# Fitting a minibinder to a DUF4124 protein

The binder covered a strand-rich surface of a DUF4124 domain-containing protein from Enterobacteriaceae, together with neighbouring loops and part of a helix.

Target sequence: MKCILYFLFLMFSVCSYADEYQPDIYYKLQWSASNGSVNDLNIFLKYNQLHVEATNRNLHKKLWSLNDYVQSCNLDVELNIIPDSLEAIDLFGNGDFVVLFAYKIGCIGGIDPVDVKYFAFYKGQKYALRGIELFISNDGVDEGYNPPIPSYNLKSNKILFNYMQGRWSLIATRIMF

Starting binder, 69 residues: MVIKEKKFGDLLVQVSEDNDLTVIYKDGSSFTNEPKEGSVEVTVTQDDGKYVVRYDILKKEITKEPKKD

The two are predicted to dock like this:
């Protein structure tokens, strides 16, 4: 019986829980393209590891995946999705959706600004806008703030670049009073 | 844009201008890692075991070696 096997796993799982570790945080996004395909984005966060997978549900086929991680960190690991950044949109009106998400990543002490990576996946290609959190305080915008840096292919896609730049302040801003 | 590419049997390995390492499998699916200081690597599973595909940013060299447990 399957129940007996699950009972034995629970007993051994208590003894070996660290070896059968599941992701700490999980995000999911689903979208349907105009051609009737249904796709899933799955984002897995486990301590210092990020794994993202896109699959076509109709074909049960992986389309692409992305990995990132925080290298050896003796401070505080920061690795979190920015929830308001997660979307799938038909930006070009052509039925080929753009999937976007951003995350914070760093090894930080205290309240320092962290890196932000903002990605768009479109027609099998990754486009990136990478930078640092923007602080806004009683003194205004942080002096010497550098704008985020686009990937080469993002520079060549003006519509997508303008869209991602326009959203950057929303997704990468930290307000402190 | 792809600035370097190499085949290892049915695996196609590509490096972008931003040093992203992408492994493309026989079925057309892909796996990309974010670059790190000095190199970028990805673990791939093939029929005969696990391998590490690495791009050394300084040497501009793509290698594939068996993964050591």
């Amino acid at each position: 019986m399957k129940c007996i096997l699950y009972f034995l796993f629970l007993m051994f799982s208590v003894c070996s829980y660290a070896d059968e570790y599941q992701p700490d945080i999980y995000y999911k996004l689903q979208w349907s393209a105009s051609n009737g395909s249904v796709n899933d984005l799955n984002i897995f966060l486990k301590y210092n590891q990020l794994h993202v997978e896109a699959t076509n549900r109709n074909l049960h086929k992986k389309l692409w995946s992305l990995n990132d991680y925080v290298q050896s960190c003796n401070l505080d690991v920061e690795l979190n999705i920015i929830p308001d950044s997660l979307e799938a949109i038909d930006l070009f009106g052509n039925g080929d959706f753009v999937v976007l998400f951003a995350y914070k990543i760093g090894c930080i002490g205290g309240i320092d600004p962290v890196d932000v990576k903002y990605f768009a996946f479109y027609k099998g290609q990754k486009y990136a806008l990478r930078g640092i959190e923007l602080f806004i305080s009683n003194d205004g915008v942080d002096e010497g703030y550098n704008p985020p840096i686009p990937s080469y292919n993002l520079k060549s896609n003006k519509i997508l670049f303008n869209y991602m730049q326009g959203r950057w302040s929303l997704i990468a801003t930290r307000i402190m009073f | 844009m792809v600035i370097k590419e190499k085949k290892f049997g049915d695996l196609l390995v590509q490096v972008s201008e931003d040093n992203d390492l992408t492994v493309i499998y026989k079925d057309g699916s892909s796996f990309t890692n974010e670059p790190k200081e000095g190199s970028v690597e990805v673990t791939v599973t093939q029929d005969d075991g696990k391998y590490v595909v690495r791009y050394d940013i300084l040497k501009k060299e793509i290698t594939k070696e068996p993964k050591k447990d």

All structures and binding outcomes here came from computation, and none was measured. Each variant was built on the best design so far, the baseline, and compared with it. Replacements were always in the binder.

## The flanking contacts

Variant 1 changed E to R at position 17 and D to V at position 27. E17 had rested on target Y152, and D27 had made a backbone hydrogen bond to target K61. Computed binding went down. No reliable pose emerged, so the contacts offered no explanation.

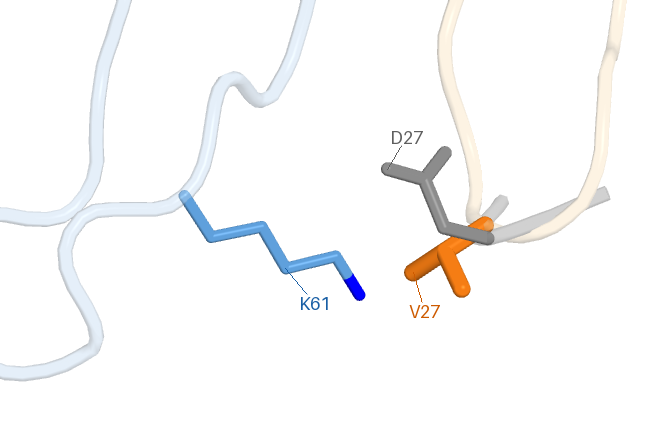
D to V at position 27 near target K61, overlaid on the baseline pose, with the old side chain gray, the new one orange and target residues blue. Only one of the repeated predictions is pictured each time, with dashes for its possible hydrogen bonds; only those that persist from model to model count as bonds in the text.

Variant 2 replaced D with L at position 20 and K with N at position 36. D20 had formed salt bridges with target K126 and R130, while K36 had paired with target D68 and lain against Y69 and Q71. The combination was predicted to impair binding. Its placement was uncertain, but neither neutral replacement could have kept those salt bridges.

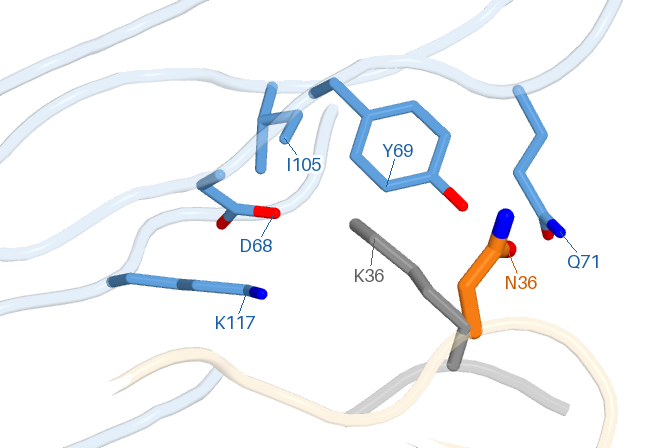
K to N at position 36, overlaid on the baseline pose near target D68, Y69 and Q71.

## The pairing strand and its neighbours

Variant 3 made S to A at position 29 and N to S at position 33. S29 had leaned on target K62, and N33 had only grazed target N67. Computed binding went up sharply, and this became the baseline. The binder shifted: A29 took over S30's backbone hydrogen bonds to target L63 and S65, and F31 gained contact with target W64. S33 hydrogen-bonded to target D68, Y103 and K117. Smaller side chains may have let the strand settle differently, though neither replacement was tested alone.

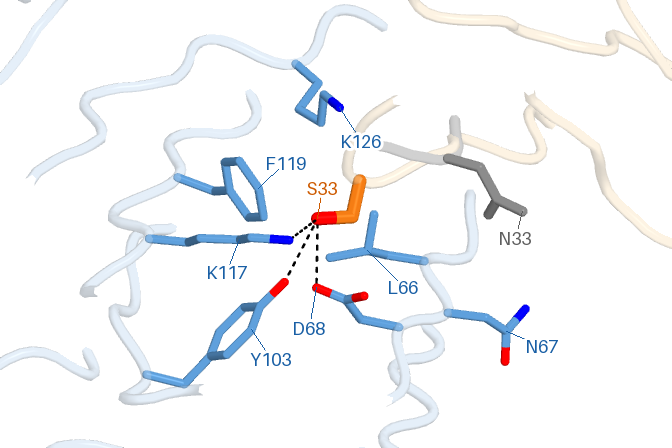
N to S at position 33 near target D68, Y103 and K117, with the earlier binder overlaid on the new pose.

Variant 4 combined D to Q at position 27, A to Q at position 29 and S to D at position 30. In the baseline, these residues had respectively salt-bridged target K61, paired with the target backbone and hydrogen-bonded to K62. It was expected to be a much weaker binder. No dependable pose was found; lost charge at 27 or crowding at 29 may have contributed.

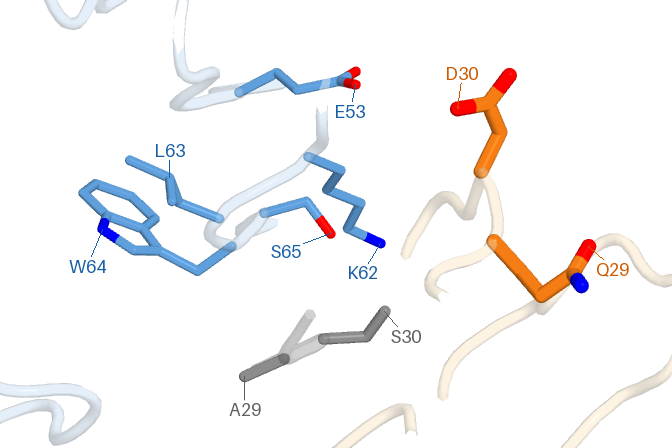
A to Q at position 29 and S to D at position 30, overlaid on the baseline pose along target K62 to S65.

Variant 5 introduced E to Y at position 17, D to R at position 20 and A to N at position 29. The old residues had contacted target Y152, K126 and the L63–S65 backbone, respectively. This was predicted to be severely damaging. The pose was unresolved, but arginine facing target K126 would plausibly have turned attraction into repulsion.

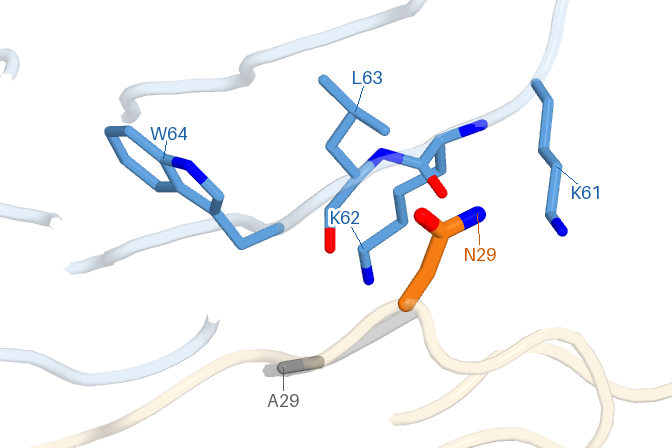
A to N at position 29, overlaid on the baseline pose near target K62, L63 and W64.

Variant 6 changed E to M at position 17, beside target Y152, and F to L at position 31. F31 had packed against target W64, F121, Q125 and K126. Computed binding fell steeply. M17 still touched Y152, but L31 no longer reached Q125 or K126, and S33 lost its bonds to Y103 and K117. Leucine perhaps filled this patch less well in this pose.

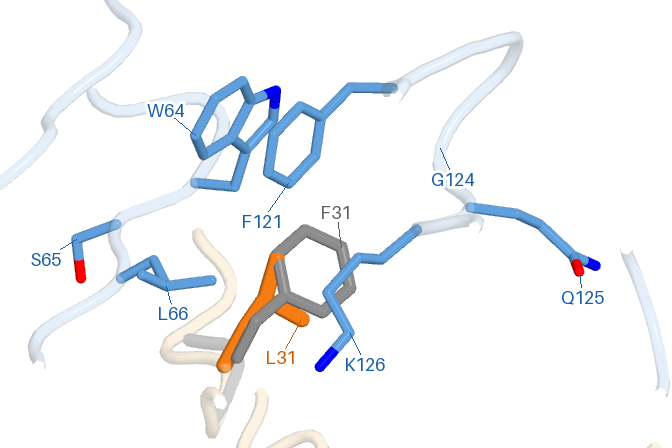
F to L at position 31 near target W64, F121, Q125 and K126.

Variant 7 carried D to F at position 20, A to L at position 29 and F to W at position 31. D20 had paired with target K126, A29 with the target backbone, and F31 had sat against W64 and F121. These replacements were predicted to weaken binding greatly. No trustworthy pose resulted, possibly because of the added bulk and missing salt bridge.

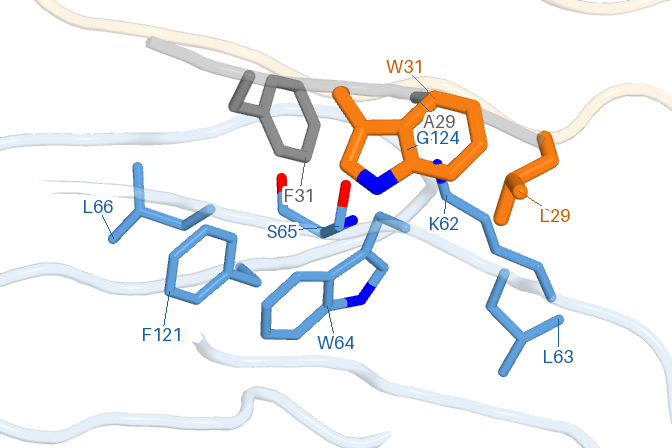
A to L at position 29 and F to W at position 31, overlaid on the baseline pose near target W64 and F121.

Variant 8 made E to D at position 17, which had touched target Y152, and F to W at position 31, which had packed on target W64 and F121. Computed binding dropped far below the baseline. W31 kept that packing, but the binder moved, D17 and D18 both lost Y152, and A29 lost its bond to S65. The shorter acid or the larger ring could have unsettled the fit.

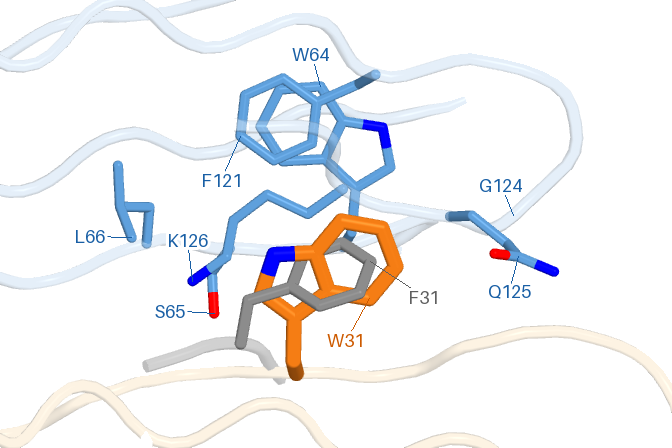
F to W at position 31 near target W64, F121 and G124.

Variant 9 changed D to S at position 20, the partner of target K126, and A to G at position 29, which had bonded to the target backbone. A much weaker binder was expected. The model could not place it confidently. Serine removed a charge, and flexible glycine may have loosened the strand.

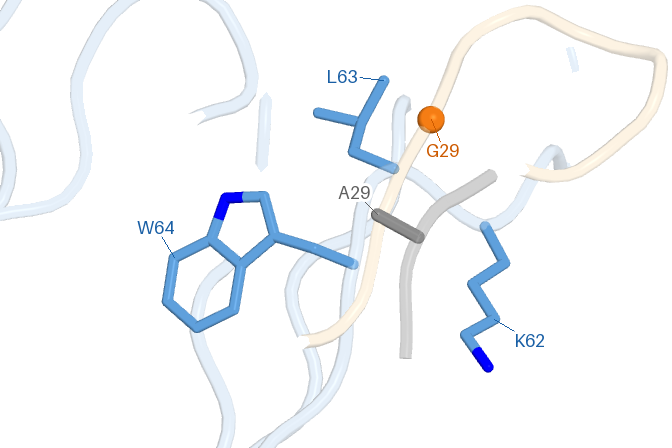
A to G at position 29, overlaid on the baseline pose near target K62, L63 and W64.

## The loops and the strand between them

Variant 10 combined E to I at position 17, D to Y at position 18 and K to I at position 36. E17 and D18 had contacted target Y152, D18 also touching S151, while K36 had paired with target D68. The set was predicted to impair binding severely. No clear pose remained, perhaps because hydrophobic side chains could not replace the polar bonds.

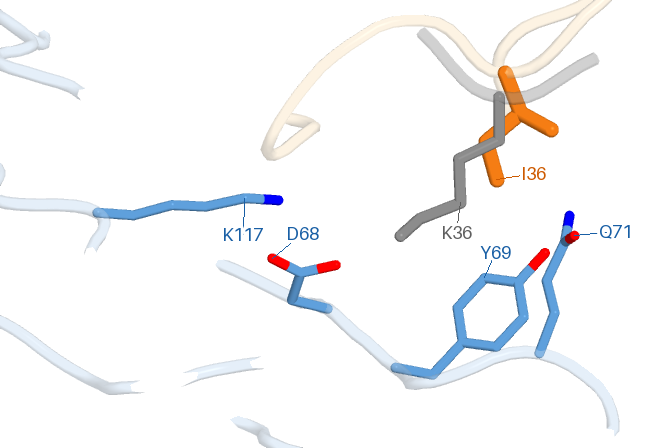
K to I at position 36 near target D68, Y69 and Q71.

Variant 11 made F to D at position 31, G to N at position 38 and K to E at position 68. F31 had packed on target W64 and F121; the other two had made no lasting contact. The combination was predicted to strengthen binding and became the baseline. The strand shifted back towards its starting alignment, and D31 formed a salt bridge with target K62 and a hydrogen bond to S65. Binder N38 and E68 stayed clear of the target. The new charge pair was a plausible cause, although a more negative binder overall might also have suited this lysine-rich surface.

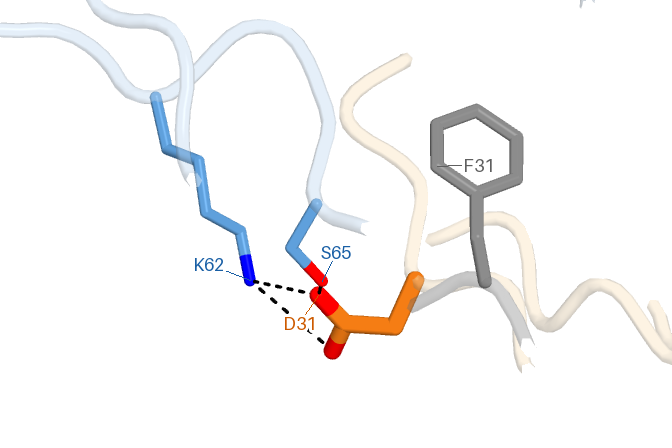
F to D at position 31 near target K62 and S65, with the earlier binder overlaid on the new pose.

Variant 12 changed Y to F at position 25, which had just brushed target K62, and K to E at position 36, the partner of target D68. Computed binding went down substantially. F25 made no stable contact, and D18 lost its hydrogen bond to Y152. E36 still lay against Y69 and Q71 but could not pair with acidic D68, a likely cost.

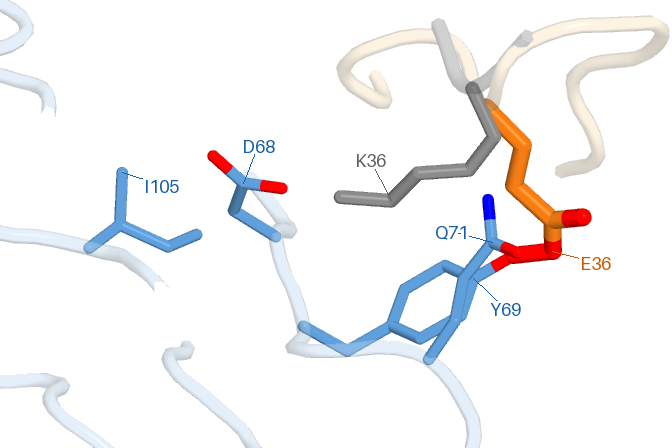
K to E at position 36 near target D68, Y69 and Q71.

Variant 13 introduced D to L at position 31 and S to Q at position 33. D31 had bonded to target K62 and S65, whereas S33 now only skimmed N67. The pair was predicted to be highly damaging. The pose was uncertain, but leucine could have supplied neither of aspartate's side-chain bonds.

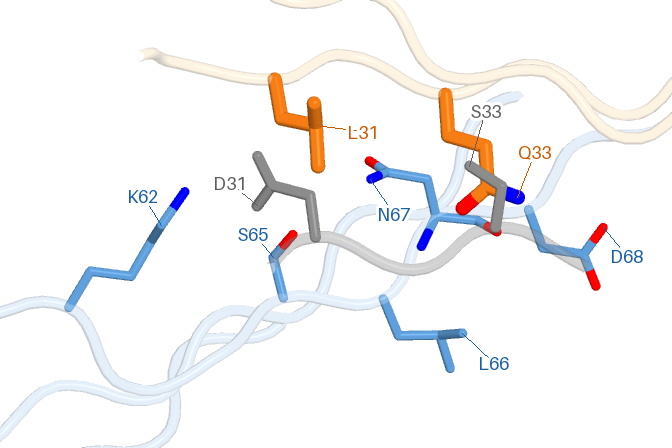
D to L at position 31 and S to Q at position 33, overlaid on the baseline pose near target K62, S65 and N67.

Variant 14 made E to L at position 17, S to N at position 33 and K to H at position 36. The old residues had met target Y152, N67 (faintly) and D68, respectively. It was expected to be a far weaker binder. L17 kept Y152, and N33 and E37 gained hydrogen bonds to target N67 and Q71. Mostly neutral H36, however, made a hydrogen bond to D68 in place of the salt bridge, which may have outweighed those gains.

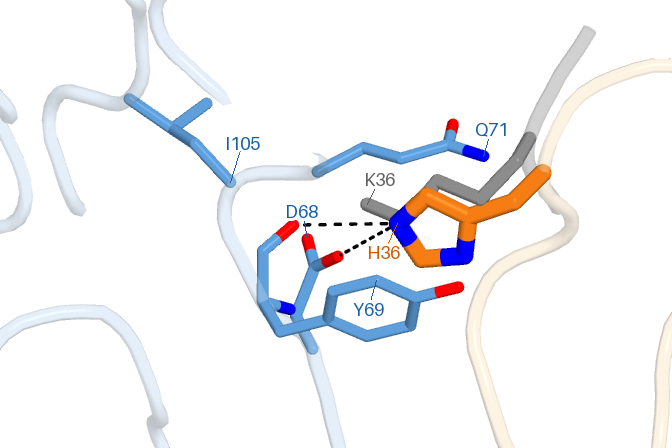
K to H at position 36 near target D68 and Y69.

## Facing the basic cluster

Variant 15 changed D to Q at position 20 and E to P at position 34. Both acids had paired with target K126 and R130; E34 had also bridged to K117, packed on F119 and bonded to the N67 backbone. Computed binding declined sharply, leaving no credible pose. Both charges were gone, and proline's inability to donate a backbone hydrogen bond may have added to the loss.

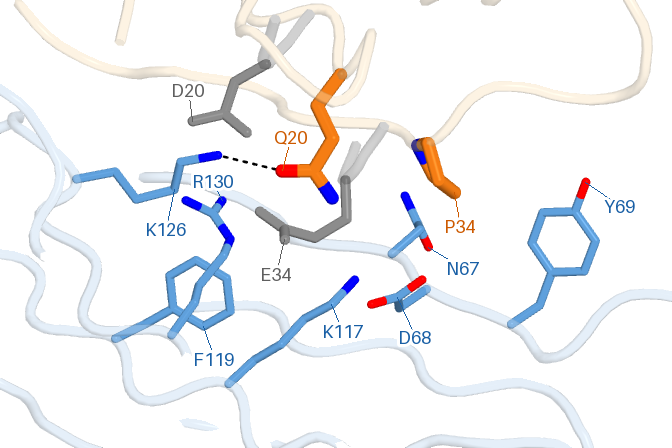
E to P at position 34 and D to Q at position 20 near target N67, K117, K126 and R130.

Variant 16 made E to M at position 17, against target Y152, and E to S at position 34, amid target K117, K126 and R130. This was predicted to weaken binding markedly. Placement was unreliable, probably in part because short, neutral serine left the basic cluster without a key partner.

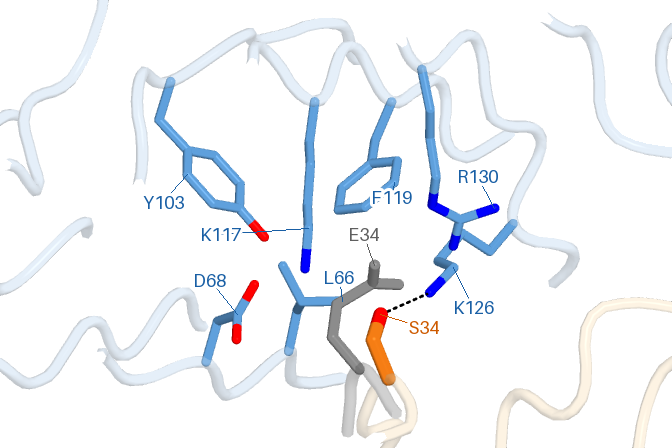
E to S at position 34 near target K117, K126 and R130.

## What the target wants

Variant 11 was the best design, with a confidently modelled interface and computed binding far above the start. It carried A29, D31, S33, N38 and E68.

Final sequence: MVIKEKKFGDLLVQVSEDNDLTVIYKDGASDTSEPKENSVEVTVTQDDGKYVVRYDILKKEITKEPKED

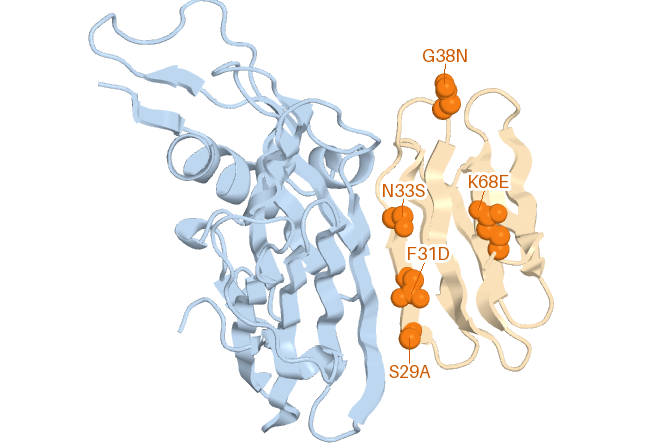
The final complex, with the target pale blue, the binder pale orange and side chains differing from the start as orange spheres.

No replacement was tested alone, so these preferences are inferences. The predictions favor a binder strand whose backbone, at positions 30, 32 and 34, pairs with target L63, S65 and N67, surrounded by complementary charges. They favor acids at binder positions 20 and 34 for the target's K117, K126 and R130 cluster, aspartate at 31 for target K62, and lysine at 36 for target D68. Small side chains, alanine at 29 and serine at 33, suited the strand, while E17 and D18 held the contact with target Y152.

The predictions argue against neutralizing or reversing those charges, placing bulk or glycine at 29, or putting proline at 34. Trading charged interface residues for hydrophobic ones never improved computed binding.